# Designing an antibody Fv against a YcfA-like protein from Actinomycetes

Target (residues carry no prefix): MGVNYPSMKSSDLLHILAHLGYIEDRRVGSHRRLKANGRPDLTFAFHDGQTVPPGLVRKILAKDVGLSEVEIREILK

Starting Fv (heavy chain H: and light chain L:, each numbered sequentially): VH: QVQLQESGPGLVAPSQSLSITCTVSGFSLTSYDVNWVRQPPGKGLEWLGMISIDDDTSYNSALKSRLSISKDNSKSQVFLKMNSLHTDDTARYYCARELHLSLDYWGQGTTLTVSS VL: DIVLTQSPASLSASVGETVTITCRASGNIKGKLAWYQQKQGKSPQLLVYYADLLADGVPSRFSGSGSGTQYSLKINSLQPEDFGSYYCQHGYTLPSTFGGGTKLEIK

Structure prediction before any mutation:
């Protein structure tokens, strides 16, 4: 069964990434380079107070981080 | 309603300096980065640089010795300065708002002609 | 700096045809690619961001695809209002760059 991706605030997505072990390596404005042991480096665009649409939530979690559907379903529950 | 509007001098002589102002409305410069892009007549888009919500800047590598971007958050204005103008700097100059690593709103652009 | 190479530089097509424009990056940009449409005499408008997400109000006949260094914009059932120029841009690293553009002309 597929994942039902919500929209969420940019800060909420950043908290999920922090829970996965991502820490900020460097920042230029909204452009944040994040690193985590055992996971791919990310470029994350942080926009305080703004909503990340469902398609972008999917792209970041499933494609950029590389999480499985099971892992994503558990995080989004 | 999100709007960006560029204003500049129109015609400038070579070796002089350009100053263009981007006035924004419908969003705050403390929440969005702003990029500058130019387009010579009949040619493609060229990224010039950006200024972040935190006043950090990044510039086109080939032009950075001549470019300076600044802003005044309270006036909702972003400023582009370019020194030592050449005729090759003749172009339409745009400012654009950045969201999700892309440029979602653009100004109409203002034309700069560099001619003796 | 990452160089974006668009192809073709120009093409002609008839209303109702399907066209595909490509953008190749000199390095992996991890899907951080946008597509813009520019109609004659107008400002560019965002069509696609993050390689395949449509901007608000963009018709579903537009679609983006690709990953790594290879990206495409597809226009199904070409309409008269679709002619103009198309540009790709990456936002993966700073400085950002645009592709050289593709001019789409109606036969």

All structures and binding effects described here are computed predictions, not laboratory measurements.

## Design 1: H:His100Trp + H:Leu101Asp + L:Gly31Glu

Q: In CDR-H3, H:His100 touches the target's Leu56 and makes a backbone hydrogen bond to His47, while H:Leu101 lies against His31 and Ala45. L:Gly31, in CDR-L1, has no steady contact. Do these mutations improve or worsen binding?

A: They improve predicted binding, making this the running best. H:Trp100 spreads across Ala45, His47, Gln50, Val52, Pro53 and Leu56. H:Asp101 hydrogen-bonds to His31 and L:Glu31 forms a salt bridge with Lys59, although L:Lys32 loses its bridge to Asp64. The broad indole probably suits this partly hydrophobic patch, but no mutation can be credited alone.

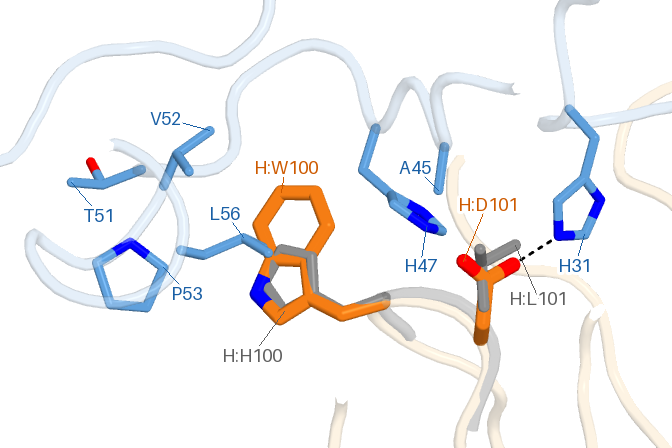
H:His100Trp + H:Leu101Asp near His31, His47 and Leu56, with old side chains gray, new ones orange and target residues blue. In every panel, a dashed line is a polar contact in that particular model; only those that persist from model to model count as bonds in the text.

## Design 2: L:Tyr50Asp + L:Leu53Arg

Q: Both CDR-L2 residues rest on Leu56 and Lys59, and L:Tyr50 also hydrogen-bonds to Lys59 and Asp64. Would the mutated complex be more or less stable?

A: Far less stable, the prediction says. No reliable binding pose emerges, so new contacts are unknown. Charged replacements plausibly cover Leu56 poorly.

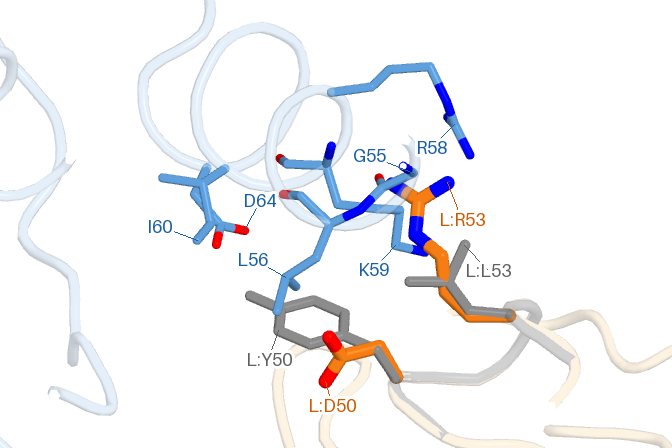
L:Tyr50Asp + L:Leu53Arg overlaid on the earlier pose, beside Gly55, Leu56 and Lys59.

## Design 3: L:Lys30Tyr + L:Lys32Arg

Q: In CDR-L1, L:Lys30 has no steady partner and L:Lys32 hydrogen-bonds to the Thr43 backbone. Is the effect on affinity positive, negative or null?

A: Positive, as modelled, and both mutations carry forward. L:Arg32 keeps that bond and adds a salt bridge to Asp64, which L:Tyr30 only grazes. Arginine's branched tip may serve both partners more easily than lysine's single amine.

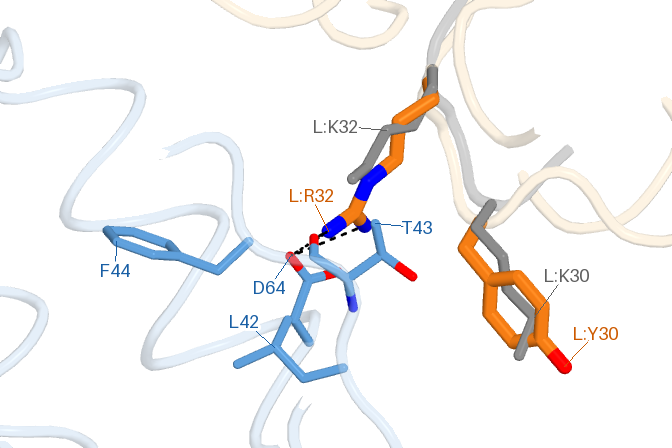
L:Lys30Tyr + L:Lys32Arg near Thr43 and Asp64.

## Design 4: L:Arg32Tyr + L:Tyr50Asp + L:Gly91Tyr

Q: L:Arg32 links Thr43 and Asp64, L:Tyr50 covers Leu56 and Lys59, and L:Gly91 in CDR-L3 brushes His31. Is this variant an improvement over the running best?

A: No, it is a large predicted step backward. L:Tyr32 hardly reaches either partner, L:Asp50 keeps Lys59 but leaves Leu56, and L:Tyr91 finds no steady contact. Lost bonds and hydrophobic cover probably both matter.

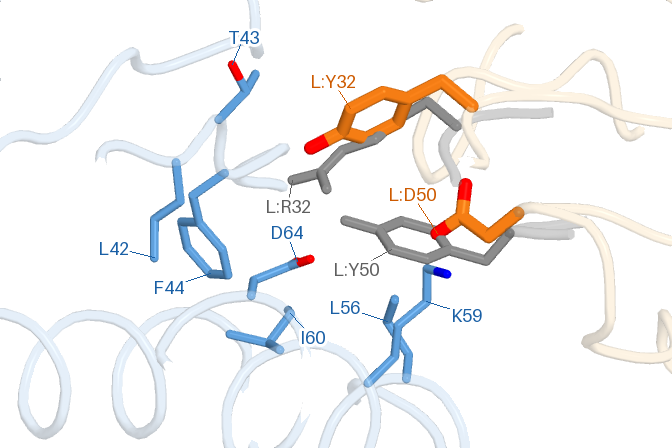
L:Arg32Tyr + L:Tyr50Asp near Thr43, Leu56, Lys59 and Asp64.

## Design 5: L:Arg32Tyr + L:Tyr49Trp

Q: L:Arg32 holds Thr43 and Asp64, while the framework residue L:Tyr49 skims Pro53. Would these mutations compromise the binder's hold?

A: Yes, the modelled hold is much weaker. L:Trp49 settles against Pro53 and Leu56, and L:Tyr32 keeps the Thr43 bond. The likely cost is the Asp64 salt bridge, which neutral tyrosine cannot make.

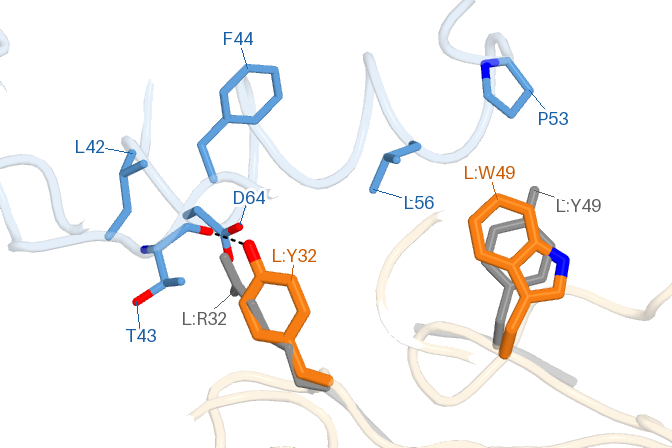
L:Arg32Tyr + L:Tyr49Trp near Thr43, Pro53, Leu56 and Asp64.

## Design 6: H:Asp54Ala + L:Asp52Asn + L:Leu53Tyr

Q: H:Asp54 in CDR-H2 has no steady contact, L:Asp52 forms a salt bridge with Lys59, and L:Leu53 lies on Gly55, Leu56 and Lys59. Would this variant bind better or worse?

A: Far worse by prediction, with no dependable pose to inspect. Asparagine removes a charge that complements Lys59, and tyrosine may be too bulky against this helix.

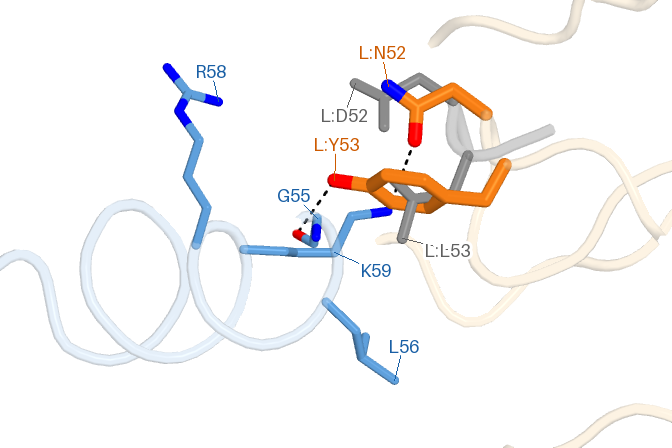
L:Asp52Asn + L:Leu53Tyr near Gly55, Leu56 and Lys59.

## Design 7: H:Tyr32Gln + H:Asp54Tyr + L:Tyr50Asn

Q: H:Tyr32 in CDR-H1 leans on Gln50 and hydrogen-bonds to it, H:Asp54 lacks a steady partner, and L:Tyr50 covers Leu56 and Lys59. Does binding improve or worsen?

A: It is predicted to worsen. H:Gln32 only grazes Gln50, and H:Tyr54 skims Arg27, Gly29 and Arg32. L:Asn50 retains Leu56 and the backbone bond to Lys59, but no longer packs against that lysine. Small amides probably cannot replace the rings' surface.

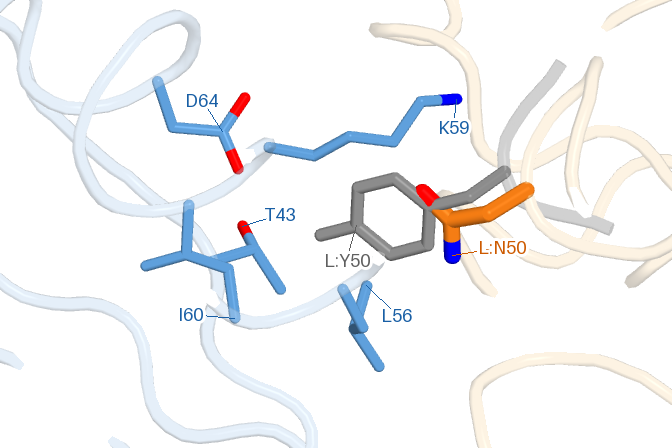
L:Tyr50Asn near Leu56, Lys59 and Asp64.

## Design 8: H:Leu99Asn + L:Gly91Ser

Q: H:Leu99 in CDR-H3 sits against His47, and L:Gly91 brushes His31. Would the mutated complex be more or less stable?

A: Less stable, as computed. L:Ser91 gains a backbone hydrogen bond to His31, but H:Asn99 merely brushes Gln50, and neither it nor H:Trp100 packs against His47. Leucine may help seat the loop there.

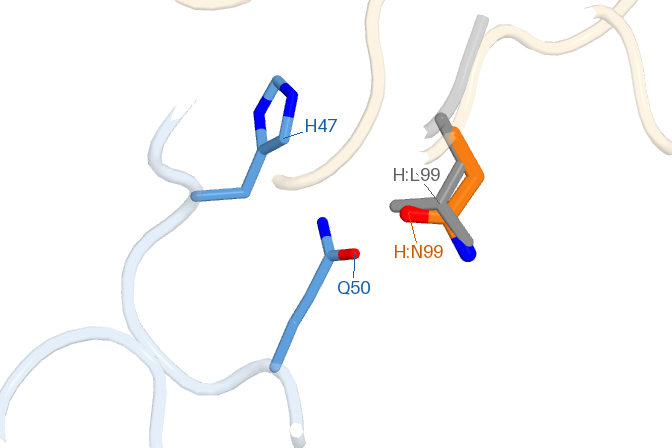
H:Leu99Asn beside His47 and Gln50.

## Design 9: H:Ser52Val + H:Asp101Asn + L:Tyr92Glu

Q: H:Ser52 in CDR-H2 touches Gly29. H:Asp101 hydrogen-bonds to His31, as L:Tyr92 in CDR-L3 does to Arg33. Is the effect on affinity positive, negative or null?

A: Roughly null in the prediction, so the running best stands. H:Val52 meets Val28 and Gly29, and L:Glu92 forms a salt bridge with Arg33 and a hydrogen bond with Thr43. H:Asn101 loses the His31 bond. Gains and losses may cancel.

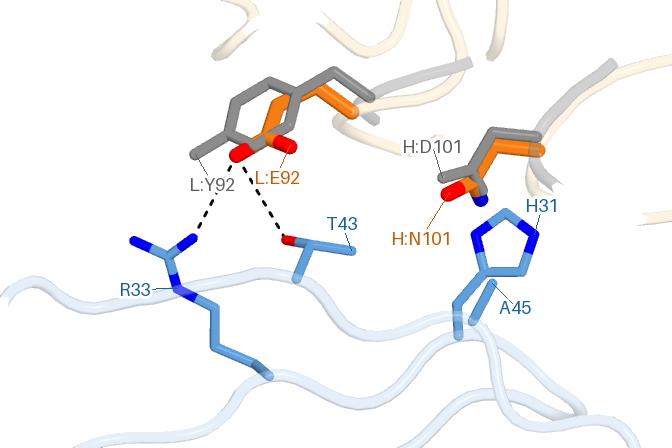
H:Asp101Asn + L:Tyr92Glu near His31, Arg33 and Thr43.

## Design 10: H:Tyr32Leu + L:Leu53Arg

Q: H:Tyr32 bonds to Gln50, and L:Leu53 covers Gly55, Leu56 and Lys59. Is this variant an improvement over the running best?

A: No, predicted binding falls sharply. H:Leu32 touches His47 and Gln50 without the hydrogen bond, and L:Arg53 retains only Gly55. A positive charge probably sits badly near Arg58 and Lys59.

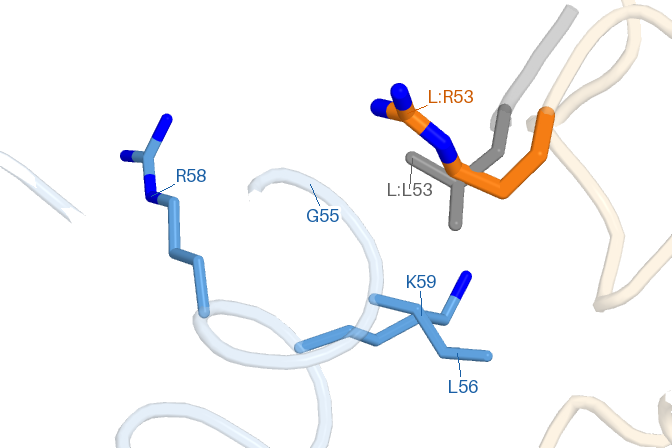
L:Leu53Arg near Gly55, Leu56, Arg58 and Lys59.

## Design 11: H:Leu99Thr + L:Tyr92Arg

Q: H:Leu99 rests on His47, and L:Tyr92 hydrogen-bonds to Arg33. Would these mutations compromise the hold?

A: Yes, it is expected to loosen. H:Thr99 only skims Gln50, and H:Trp100 again loses its packing against His47. L:Arg92 grazes His31 and Thr43 but leaves Arg33, perhaps through charge repulsion.

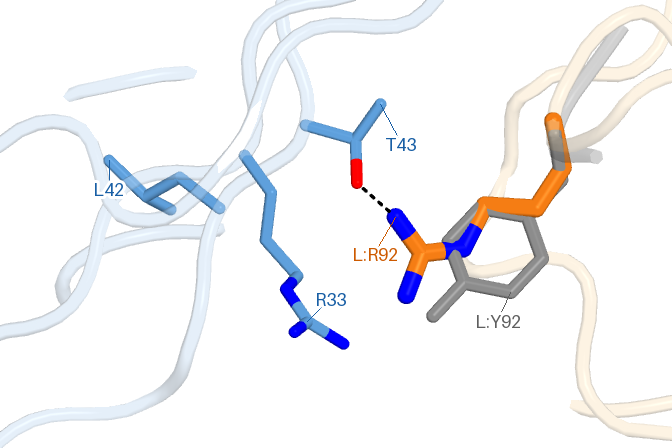
L:Tyr92Arg near Arg33, Leu42 and Thr43.

## Design 12: L:Glu31Gly + L:Arg32Lys

Q: L:Glu31 now forms salt bridges with Lys59 and Lys63, and L:Arg32 with Asp64. With the starting residues restored here, would the Fv bind better or worse?

A: Worse than the running best, by prediction. L:Lys32 keeps the Thr43 bond, but these salt bridges vanish. That suggests the pair contributed to the earlier gains.

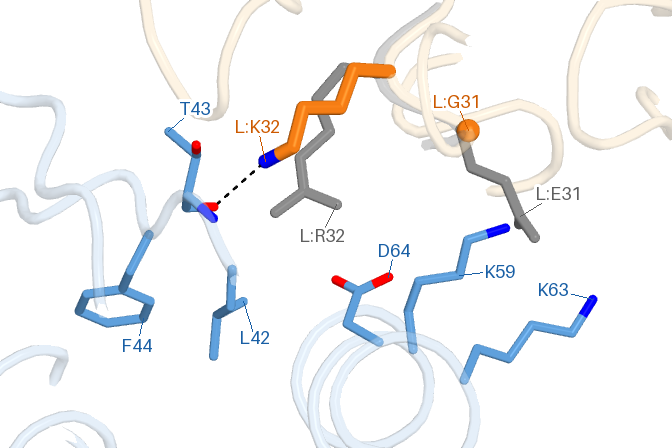
L:Glu31Gly + L:Arg32Lys near Thr43, Lys59, Lys63 and Asp64.

## Design 13: H:Tyr32Phe + H:Ser52Gly + H:Ile53Thr

Q: H:Tyr32 touches and hydrogen-bonds to Gln50, H:Ser52 meets Gly29, and H:Ile53 has no steady contact. Do these mutations improve or worsen binding?

A: They improve computed binding, giving a new running best. H:Phe32 stays against Gln50 without the hydrogen bond, while H:Gly52 and H:Thr53 lightly touch the Gly29 loop. H:Asp33 now presses on Gly29 and Ser30, and the H:Ser31 backbone bonds to His47, though H:Asp101 loses its His31 bond. Smaller CDR-H2 residues may let the target loop nestle closer.

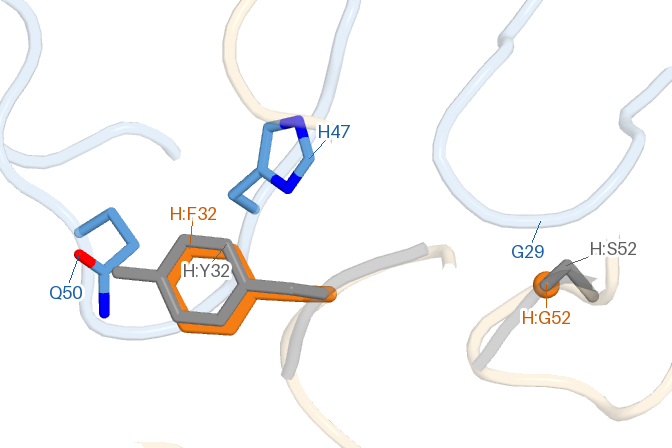
H:Tyr32Phe + H:Ser52Gly near Gly29, His47 and Gln50.

## Design 14: H:Thr57Gly + H:Trp100Ser + L:Asp52Pro

Q: H:Thr57 in CDR-H2 brushes Val28, H:Trp100 spans the patch from Ala45 to Leu56, and L:Asp52 pairs with Lys59. Would the mutated complex be more or less stable?

A: Much less stable in the model. H:Gly57 still brushes Val28, but H:Ser100 offers only a hydrogen bond to Gln50, and L:Pro52 has no steady contact. Losing the indole and the salt bridge probably weakens both chains' grip.

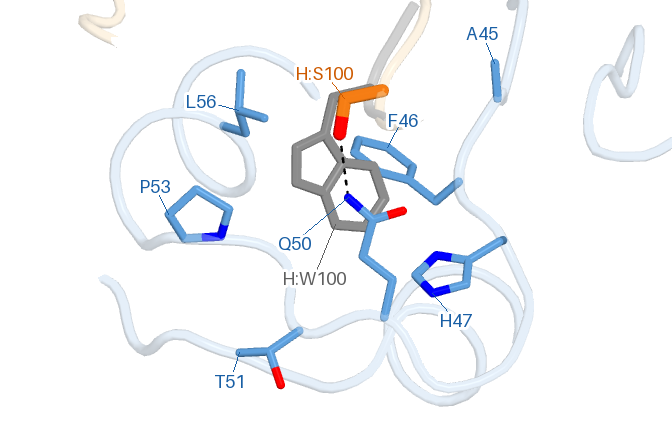
H:Trp100Ser near Ala45, His47, Gln50, Pro53 and Leu56.

## Design 15: H:Asp101Glu + L:Leu53Met

Q: H:Asp101 now only grazes His31 and Ala45, while L:Leu53 covers Gly55, Leu56 and Lys59. Is the effect on affinity positive, negative or null?

A: About null, as predicted, so neither mutation is kept. H:Glu101 reaches Ala45, and L:Met53 lies on Pro53, Gly55 and Lys59. Both swaps preserve side-chain character, which likely explains the tolerance.

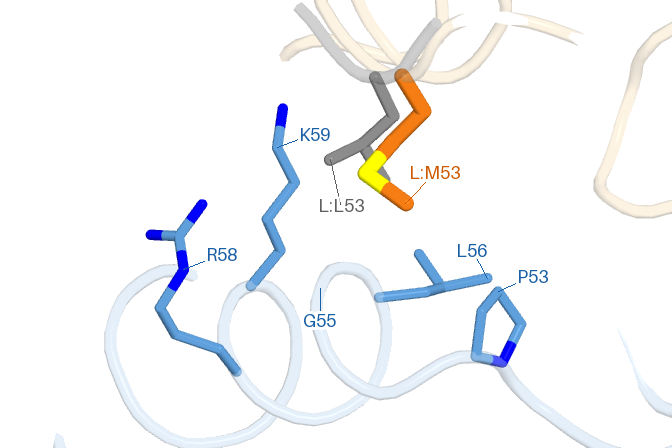
L:Leu53Met near Pro53, Gly55, Leu56 and Lys59.

## The overall best

Design 13, which also carries the mutations of designs 1 and 3, is predicted to bind far better than the starting Fv, with a confidently modelled interface.

Its sequence: VH: QVQLQESGPGLVAPSQSLSITCTVSGFSLTSFDVNWVRQPPGKGLEWLGMIGTDDDTSYNSALKSRLSISKDNSKSQVFLKMNSLHTDDTARYYCARELWDSLDYWGQGTTLTVSS VL: DIVLTQSPASLSASVGETVTITCRASGNIYERLAWYQQKQGKSPQLLVYYADLLADGVPSRFSGSGSGTQYSLKINSLQPEDFGSYYCQHGYTLPSTFGGGTKLEIK

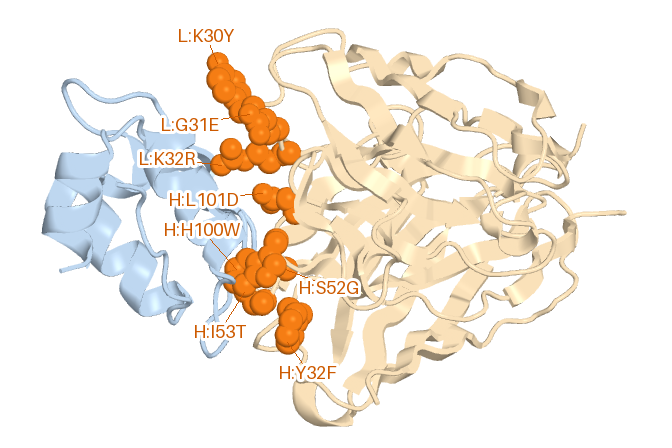
The whole final complex, with the target pale blue, the binder pale orange and side chains that differ from the start as orange spheres.

## What this target wants

Mutations always came in groups, so preferences at single positions are inferences. On the heavy chain, the predictions favor a large aromatic, H:Trp100, over the patch from Ala45 to Leu56, with hydrophobic H:Leu99 against His47. They also favor a ring such as H:Phe32 on Gln50 and small residues, H:Gly52 and H:Thr53, beside Gly29. H:Asp101 appears replaceable by asparagine or glutamate.

On the light chain, they favor matching the target helix's charges: acidic L:Glu31 toward Lys59 and Lys63, L:Asp52 toward Lys59, and basic L:Arg32 between Asp64 and the Thr43 backbone. L:Tyr50 and L:Leu53 supply nonpolar cover, with methionine tolerated in place of the leucine.

The predictions argue against shrinking H:Trp100, making H:Leu99 polar, replacing L:Tyr50 with a small polar residue, swapping L:Leu53 for arginine or tyrosine, or giving up those salt bridges.